# Nanobody design review: a DUF2533 family protein from Paenibacillus thalictri

The starting design was a 126-residue nanobody (VHH) that sat against a helical surface of the target, a DUF2533 family protein, using CDR1 and CDR3. All structures and outcomes here were computed, and none was confirmed by experiment.

Target sequence: MDVRQAITDHTKKMNQHLEQFVELDALREQAIEKAIASCKAGQPFTVDEINRYTQLINEHAKQGISPLRKFVSAQMVEEFASR

Starting nanobody: QVQLVESGGGLVQAGDSLRLSCAASGRTRIIDAMAWFRQAPGKEREFVAAINWNDGSTYYADSVRGRFTISKDNAKNTVNLRMNSLKSEDTAIYYCAATLVGYPSLFYDSDSYLYWGQGTQVTVSS

Computed backbone of the complex, before any changes:
Amino acid sequence: MDVRQAITDHTKKMNQHLEQFVELDALREQAIEKAIASCKAGQPFTVDEINRYTQLINEHAKQGISPLRKFVSAQMVEEFASR
Amino acid sequence: QVQLVESGGGLVQAGDSLRLSCAASGRTRIIDAMAWFRQAPGKEREFVAAINWNDGSTYYADSVRGRFTISKDNAKNTVNLRMNSLKSEDTAIYYCAATLVGYPSLFYDSDSYLYWGQGTQVTVSS
């Protein structure tokens, strides 16, 4: 087995894992922005979509090295919307 | 972003076979699993089969186990569903789906799939 090839393959896997996190986190941020915008407009909003991505992010972190995210409450959305 | 396009649906007789294909394009390198779901009129979307993109492990709903086979073609970024011994209860719109988080505890949950195709109709007549 070529040691250089083994190191390269490991690096590719770690990079893929981080790319997957980045995409999940971007989707979560978009859901947060949508919830905040609805809240500022006095419209109904939910945190369910945000926390679906949060759960996927946290499951992903069990399989490799990537950040965790906290679940978001409706109160947190209201607090950010008042700023 | 990933786009999914299904093909291969149609009208067949009970007992026939049919092969569905799903082509993935875009940022396909981040796909961790792909699956087929189906939805009959008036029913909720239900899991059919899934394949883990990394290790090739396959998972099936009990209603299709032994009759359906999911497979992948990495070179074409394509997932196939070969459906044998079709029954009238298999009539549905079949959807291809992809996720970045393809772990066994999540394969059956449609909410864990981030990208969806438009669906292809399969109709099985007696």

Numbering runs sequentially along each chain and follows no antibody scheme. In CDR1, R27 and R29 formed salt bridges with target E23 and E19, respectively, and I30 packed alongside. CDR3 spanned two target segments: L100 and Y115 met the stretch from Q20 to L24, V101 lay between L24 and L56, and Y103, D111 and L114 met the stretch from R52 to Q63. Every mutation below was made in the nanobody, on the current lead.

## 1. Y115->H

Y115, in CDR3, hydrogen-bonded to target E23. With histidine there, the modelled interaction got weaker and no reliable pose emerged. The shorter side chain may not have reached the carboxylate as the tyrosine hydroxyl did.

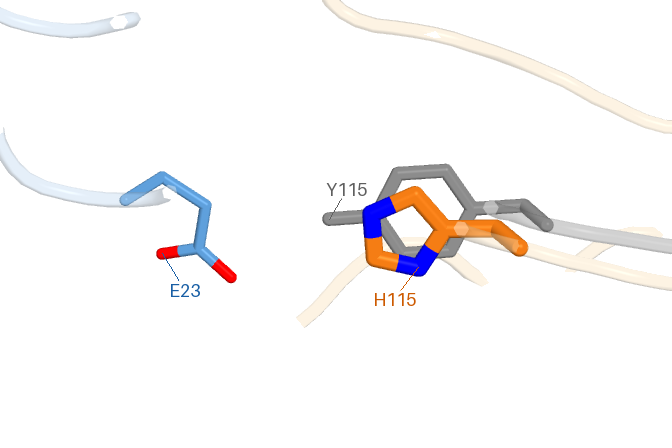
Y115->H beside target E23, with the old side chain gray, the new one orange and target residues blue. Here and below, any dashes link polar atoms that lie close in one sampled model; the text counts only contacts that most of the models share.

## 2. L100->Y

L100, in CDR3, packed against target Q20, E23 and L24. Tyrosine weakened the modelled interaction and left the placement uncertain. A large ring probably fitted this patch less well than compact leucine.

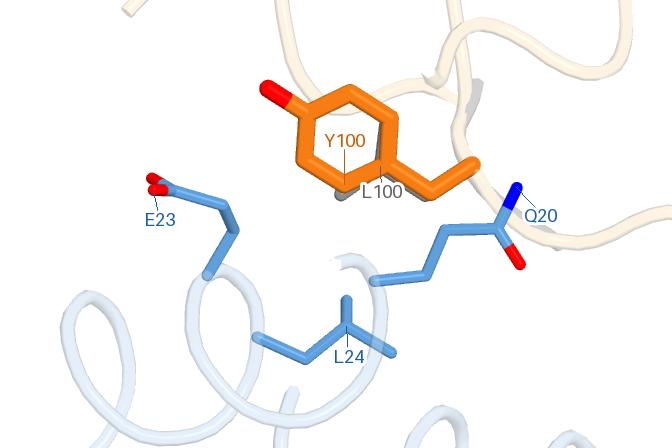
L100->Y with target Q20, E23 and L24.

## 3. S105->T

S105, in CDR3, had no consistent contact with the target. The modelled interaction became much weaker, with no dependable pose. Contacts did not explain this, though a branched side chain might have disturbed the loop's shape.

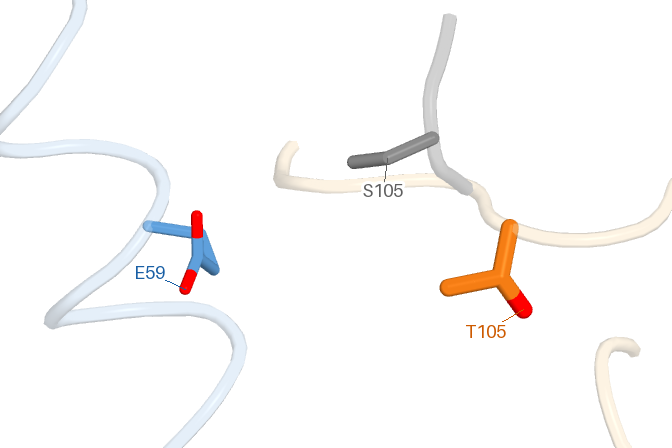
S105->T near target E59.

## 4. I30->W

I30, in CDR1, rested on target E19, Q20 and E23, and its backbone hydrogen-bonded to Q20. Tryptophan made the modelled interaction far weaker, and the mutant could not be placed with confidence. The indole was probably too bulky so close to the helix.

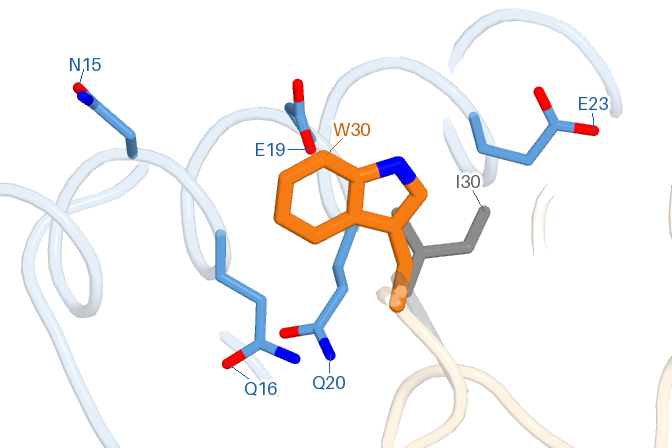
I30->W, overlaid on the earlier design's pose, with target N15, Q16, E19, Q20 and E23.

## 5. Y103->N

Y103, in CDR3, hydrogen-bonded to target H60 and lay against H60 and Q63. The modelled interaction got stronger, and this mutant became the current lead. N103 hydrogen-bonded to target E59, while nanobody V101 left target L24 to pack on E59 and H60. The small amide apparently supplied a donor for the glutamate and let the loop settle differently.

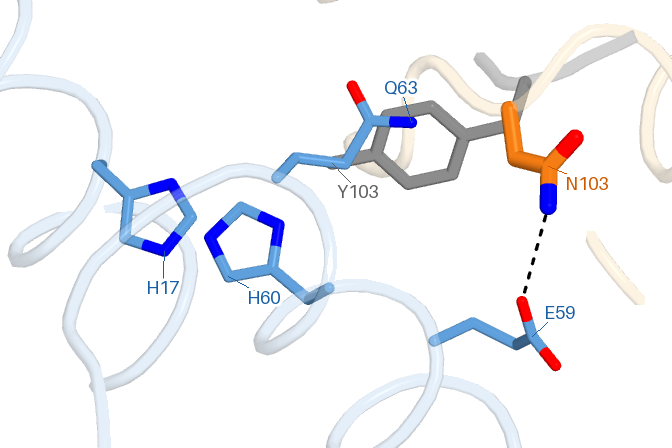
Y103->N with target H17, E59, H60 and Q63.

## 6. W53->L and N103->D

W53, in CDR2, made no steady target contact, while N103 held the hydrogen bond to target E59. Together, the mutations weakened the modelled interaction. L53 also made no steady contact, D103 put a negative charge near E59, and nanobody V101 lost its packing on E59 and H60. Charge repulsion was a plausible cause, but neither mutation was tested alone.

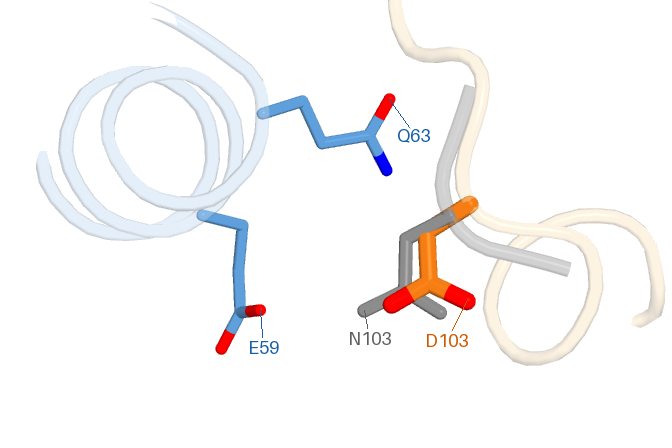
N103->D with target E59 and Q63.

## 7. L100->Q

In the current lead, L100 lay against target Q20 and E23. Glutamine left the modelled interaction much weaker and the pose unresolved. Taken with the tyrosine result, this suggested a need for a compact hydrocarbon against the nonpolar stems of those target side chains.

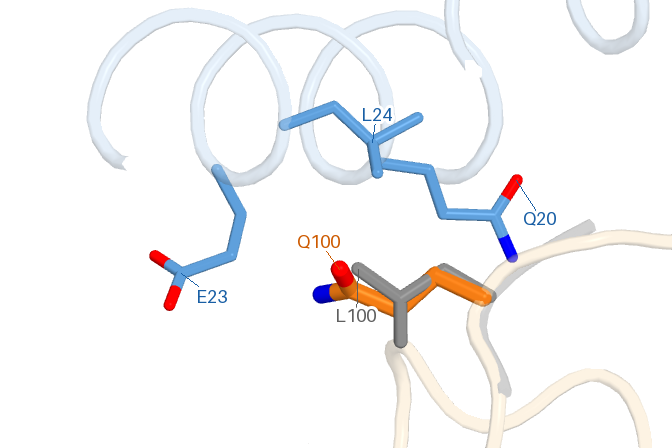
L100->Q, overlaid on the earlier design's pose, with target Q20, E23 and L24.

## 8. R29->T and N103->H

R29 had a salt bridge to target E19 and a backbone hydrogen bond to Q16, and N103 bonded to target E59. The modelled interaction was weaker in this mutant. T29 kept only the backbone bond, H103 merely grazed target Q63, and nanobody L114 gained packing on target L56. Losing the links to both glutamates likely outweighed that gain, though the cost could not be divided between the mutations.

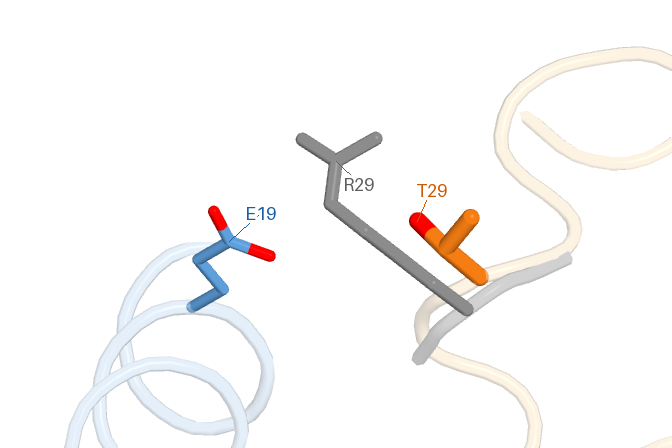
R29->T beside target E19.

## 9. D111->S

D111, in CDR3, packed against target R52 and hydrogen-bonded to it through the backbone. The modelled interaction was essentially unchanged, so aspartate stayed. Serine kept both contacts, suggesting that they did not depend on a negative charge.

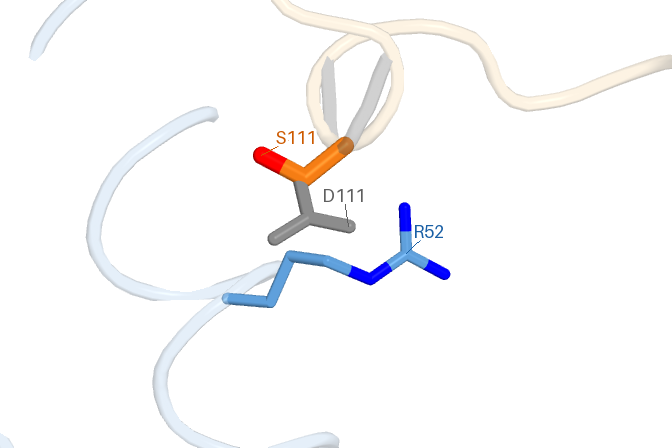
D111->S beside target R52.

## 10. L100->N and D111->H

L100 contacted target Q20 and E23, and D111 contacted target R52. This pair produced a far weaker modelled interaction and no trustworthy pose. A polar residue at 100 echoed the glutamine result, but H111 may also have contributed.

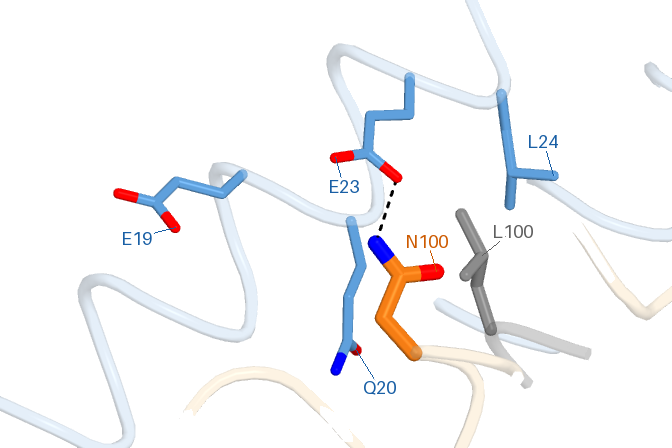
L100->N with target E19, Q20, E23 and L24.

## 11. I31->T

I31, in CDR1, only brushed target Q16 and Q20. The modelled interaction weakened sharply. T31 made the same faint contacts, but in CDR3, V101 came off target E59 and H60, and N103 lost its bond to E59. The isoleucine may have been supporting the arrangement of the loops.

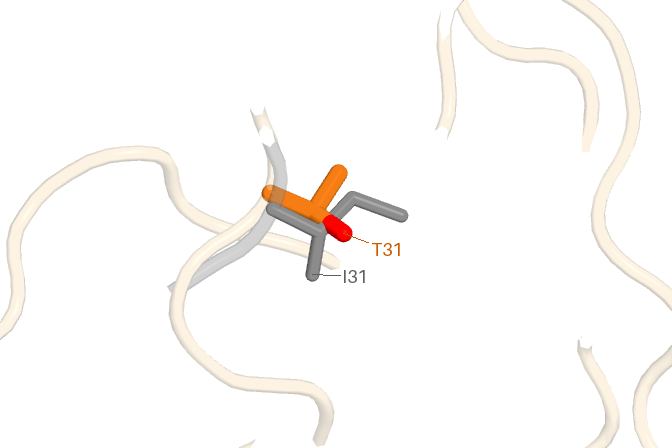
I31->T, with no target residue close enough to draw.

## 12. F107->Y and S112->L

In CDR3, F107 had no steady target contact and S112 lightly touched target L56. The modelled interaction grew stronger, and both mutations were carried forward. Neither position changed its target contacts, but nanobody Y113 gained a backbone hydrogen bond to target R52 as D111 stopped packing on it. A small loop adjustment may have been responsible, and neither mutation could be credited alone.

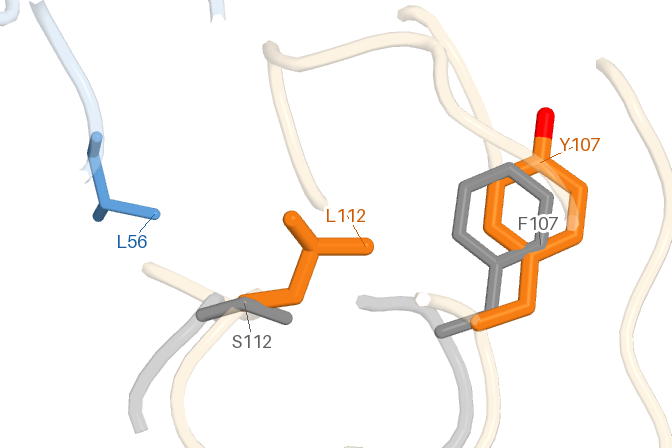
S112->L and F107->Y, with target L56.

## 13. S110->E

S110, in CDR3, made only glancing contact with target R52. Glutamate left the modelled interaction about where it was, and was not kept. E110 stayed marginal to R52 and formed no salt bridge despite the opposite charges.

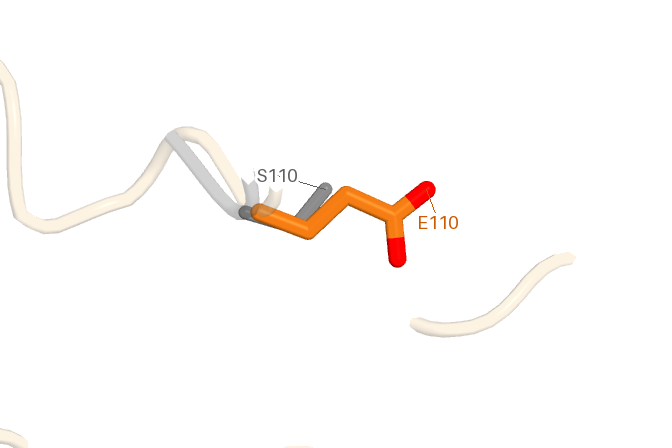
S110->E, with no target residue near enough to show.

## 14. D32->N

D32, in CDR1, just grazed target Q20. Asparagine made the modelled interaction much weaker. N32 still only grazed Q20, but nanobody V101 lost its packing on target L56, E59 and H60, while L112 gained packing on L56. The effect seemed indirect, perhaps arising because the amide's different hydrogen bonding shifted CDR3.

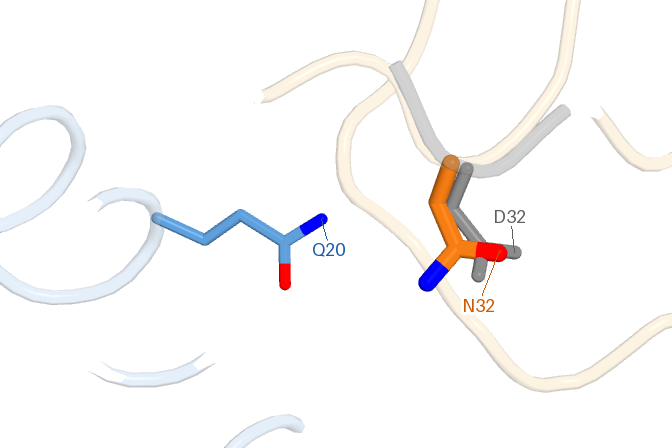
D32->N near target Q20.

## 15. V101->W

V101, in CDR3, packed against target L56, E59 and H60. A much weaker modelled interaction followed. W101 packed on target L56 and Q63 and hydrogen-bonded to H60, and nanobody Q1 and D32 gained bonds to target E23 and Q16, respectively. However, nanobody L100 came off target E23, and both N103 and L106 lost target E59. The large ring probably displaced its neighbours, costing more than the new contacts returned.

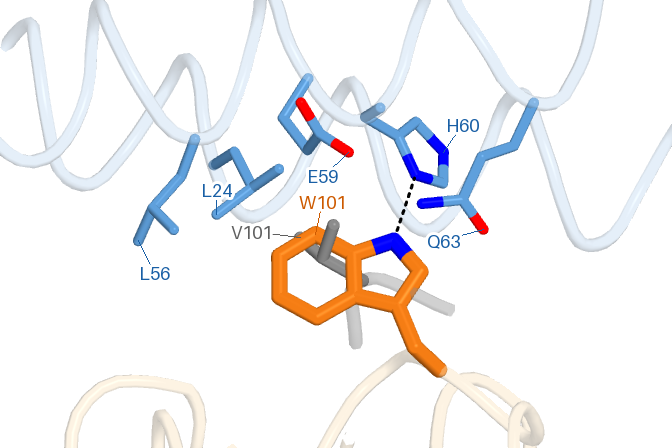
V101->W with target L24, L56, E59, H60 and Q63.

## 16. S110->T

S110 still sat at the fringe of target R52. The modelled interaction hardly moved, and serine was retained. Threonine made the same slight contact, which, like the glutamate result, pointed to a tolerant edge position.

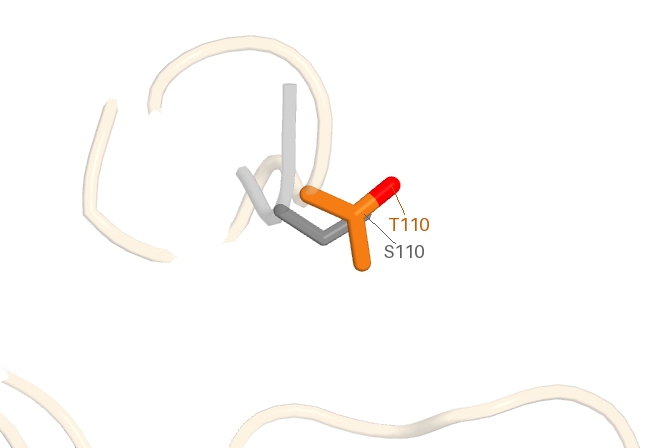
S110->T, with no target residue within drawing range.

## 17. D32->A

D32 again had only its light contact with target Q20. With alanine the modelled interaction got stronger, and the mutant became the current lead. A32 still scarcely touched Q20, but N54 in CDR2 gained a hydrogen bond to target Q16, while nanobody L114 lost packing on target L24. Since asparagine had also removed the charge, the benefit more likely came from a smaller, nonpolar side chain letting the loops settle.

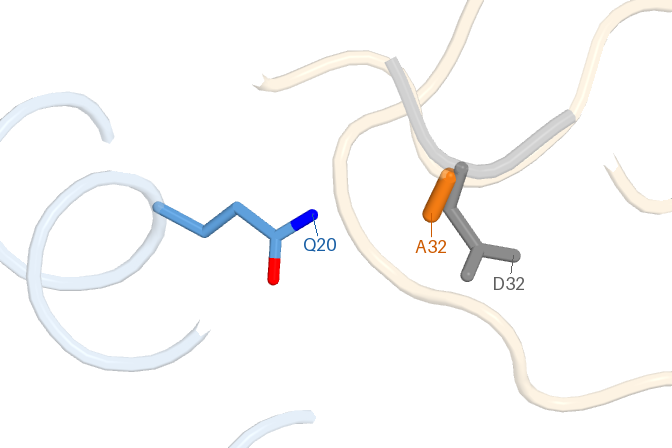
D32->A near target Q20.

## The best design

The best design carried D32->A, Y103->N, F107->Y and S112->L. Its modelled interaction was far stronger than that of the start, and its interface was predicted with confidence.

Final nanobody: QVQLVESGGGLVQAGDSLRLSCAASGRTRIIAAMAWFRQAPGKEREFVAAINWNDGSTYYADSVRGRFTISKDNAKNTVNLRMNSLKSEDTAIYYCAATLVGNPSLYYDSDLYLYWGQGTQVTVSS

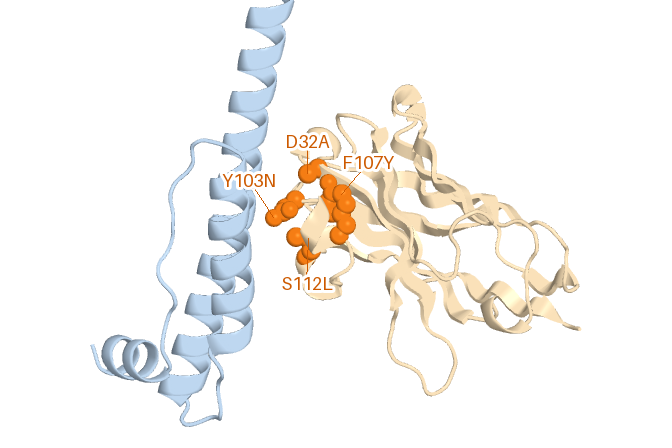
The final complex, with the target pale blue, the nanobody pale orange and side chains that differ from the start as orange spheres.

## What this target wants from a binder

The predictions favored positive charges and hydrogen-bond donors facing the target's glutamates: R29 at E19, R27 and Y115 at E23, and N103 at E59. Of the residues tried at nanobody position 103, the small neutral amide did best, although aspartate and histidine appeared only in double mutants.

The favored packing residues were aliphatic and modest in size. I30 lay on target E19 and E23, L100 on target Q20, E23 and L24, and V101 on target L56, E59 and H60. L106 and L114 added contacts with target E59 and Y53, respectively, but were never varied. Target R52 was held by backbone bonds from nanobody 111 and 113, with no predicted benefit from an acid at 110 or 111.

Among nanobody positions with little direct contact, the predictions favored keeping I31 and S105, placing alanine at 32, and taking Y107 and L112 as a pair. They argued against bulky aromatics at 30, 100 and 101, polar residues at 100, asparagine at 32, histidine at 115 and, more tentatively, a negative charge beside target E59.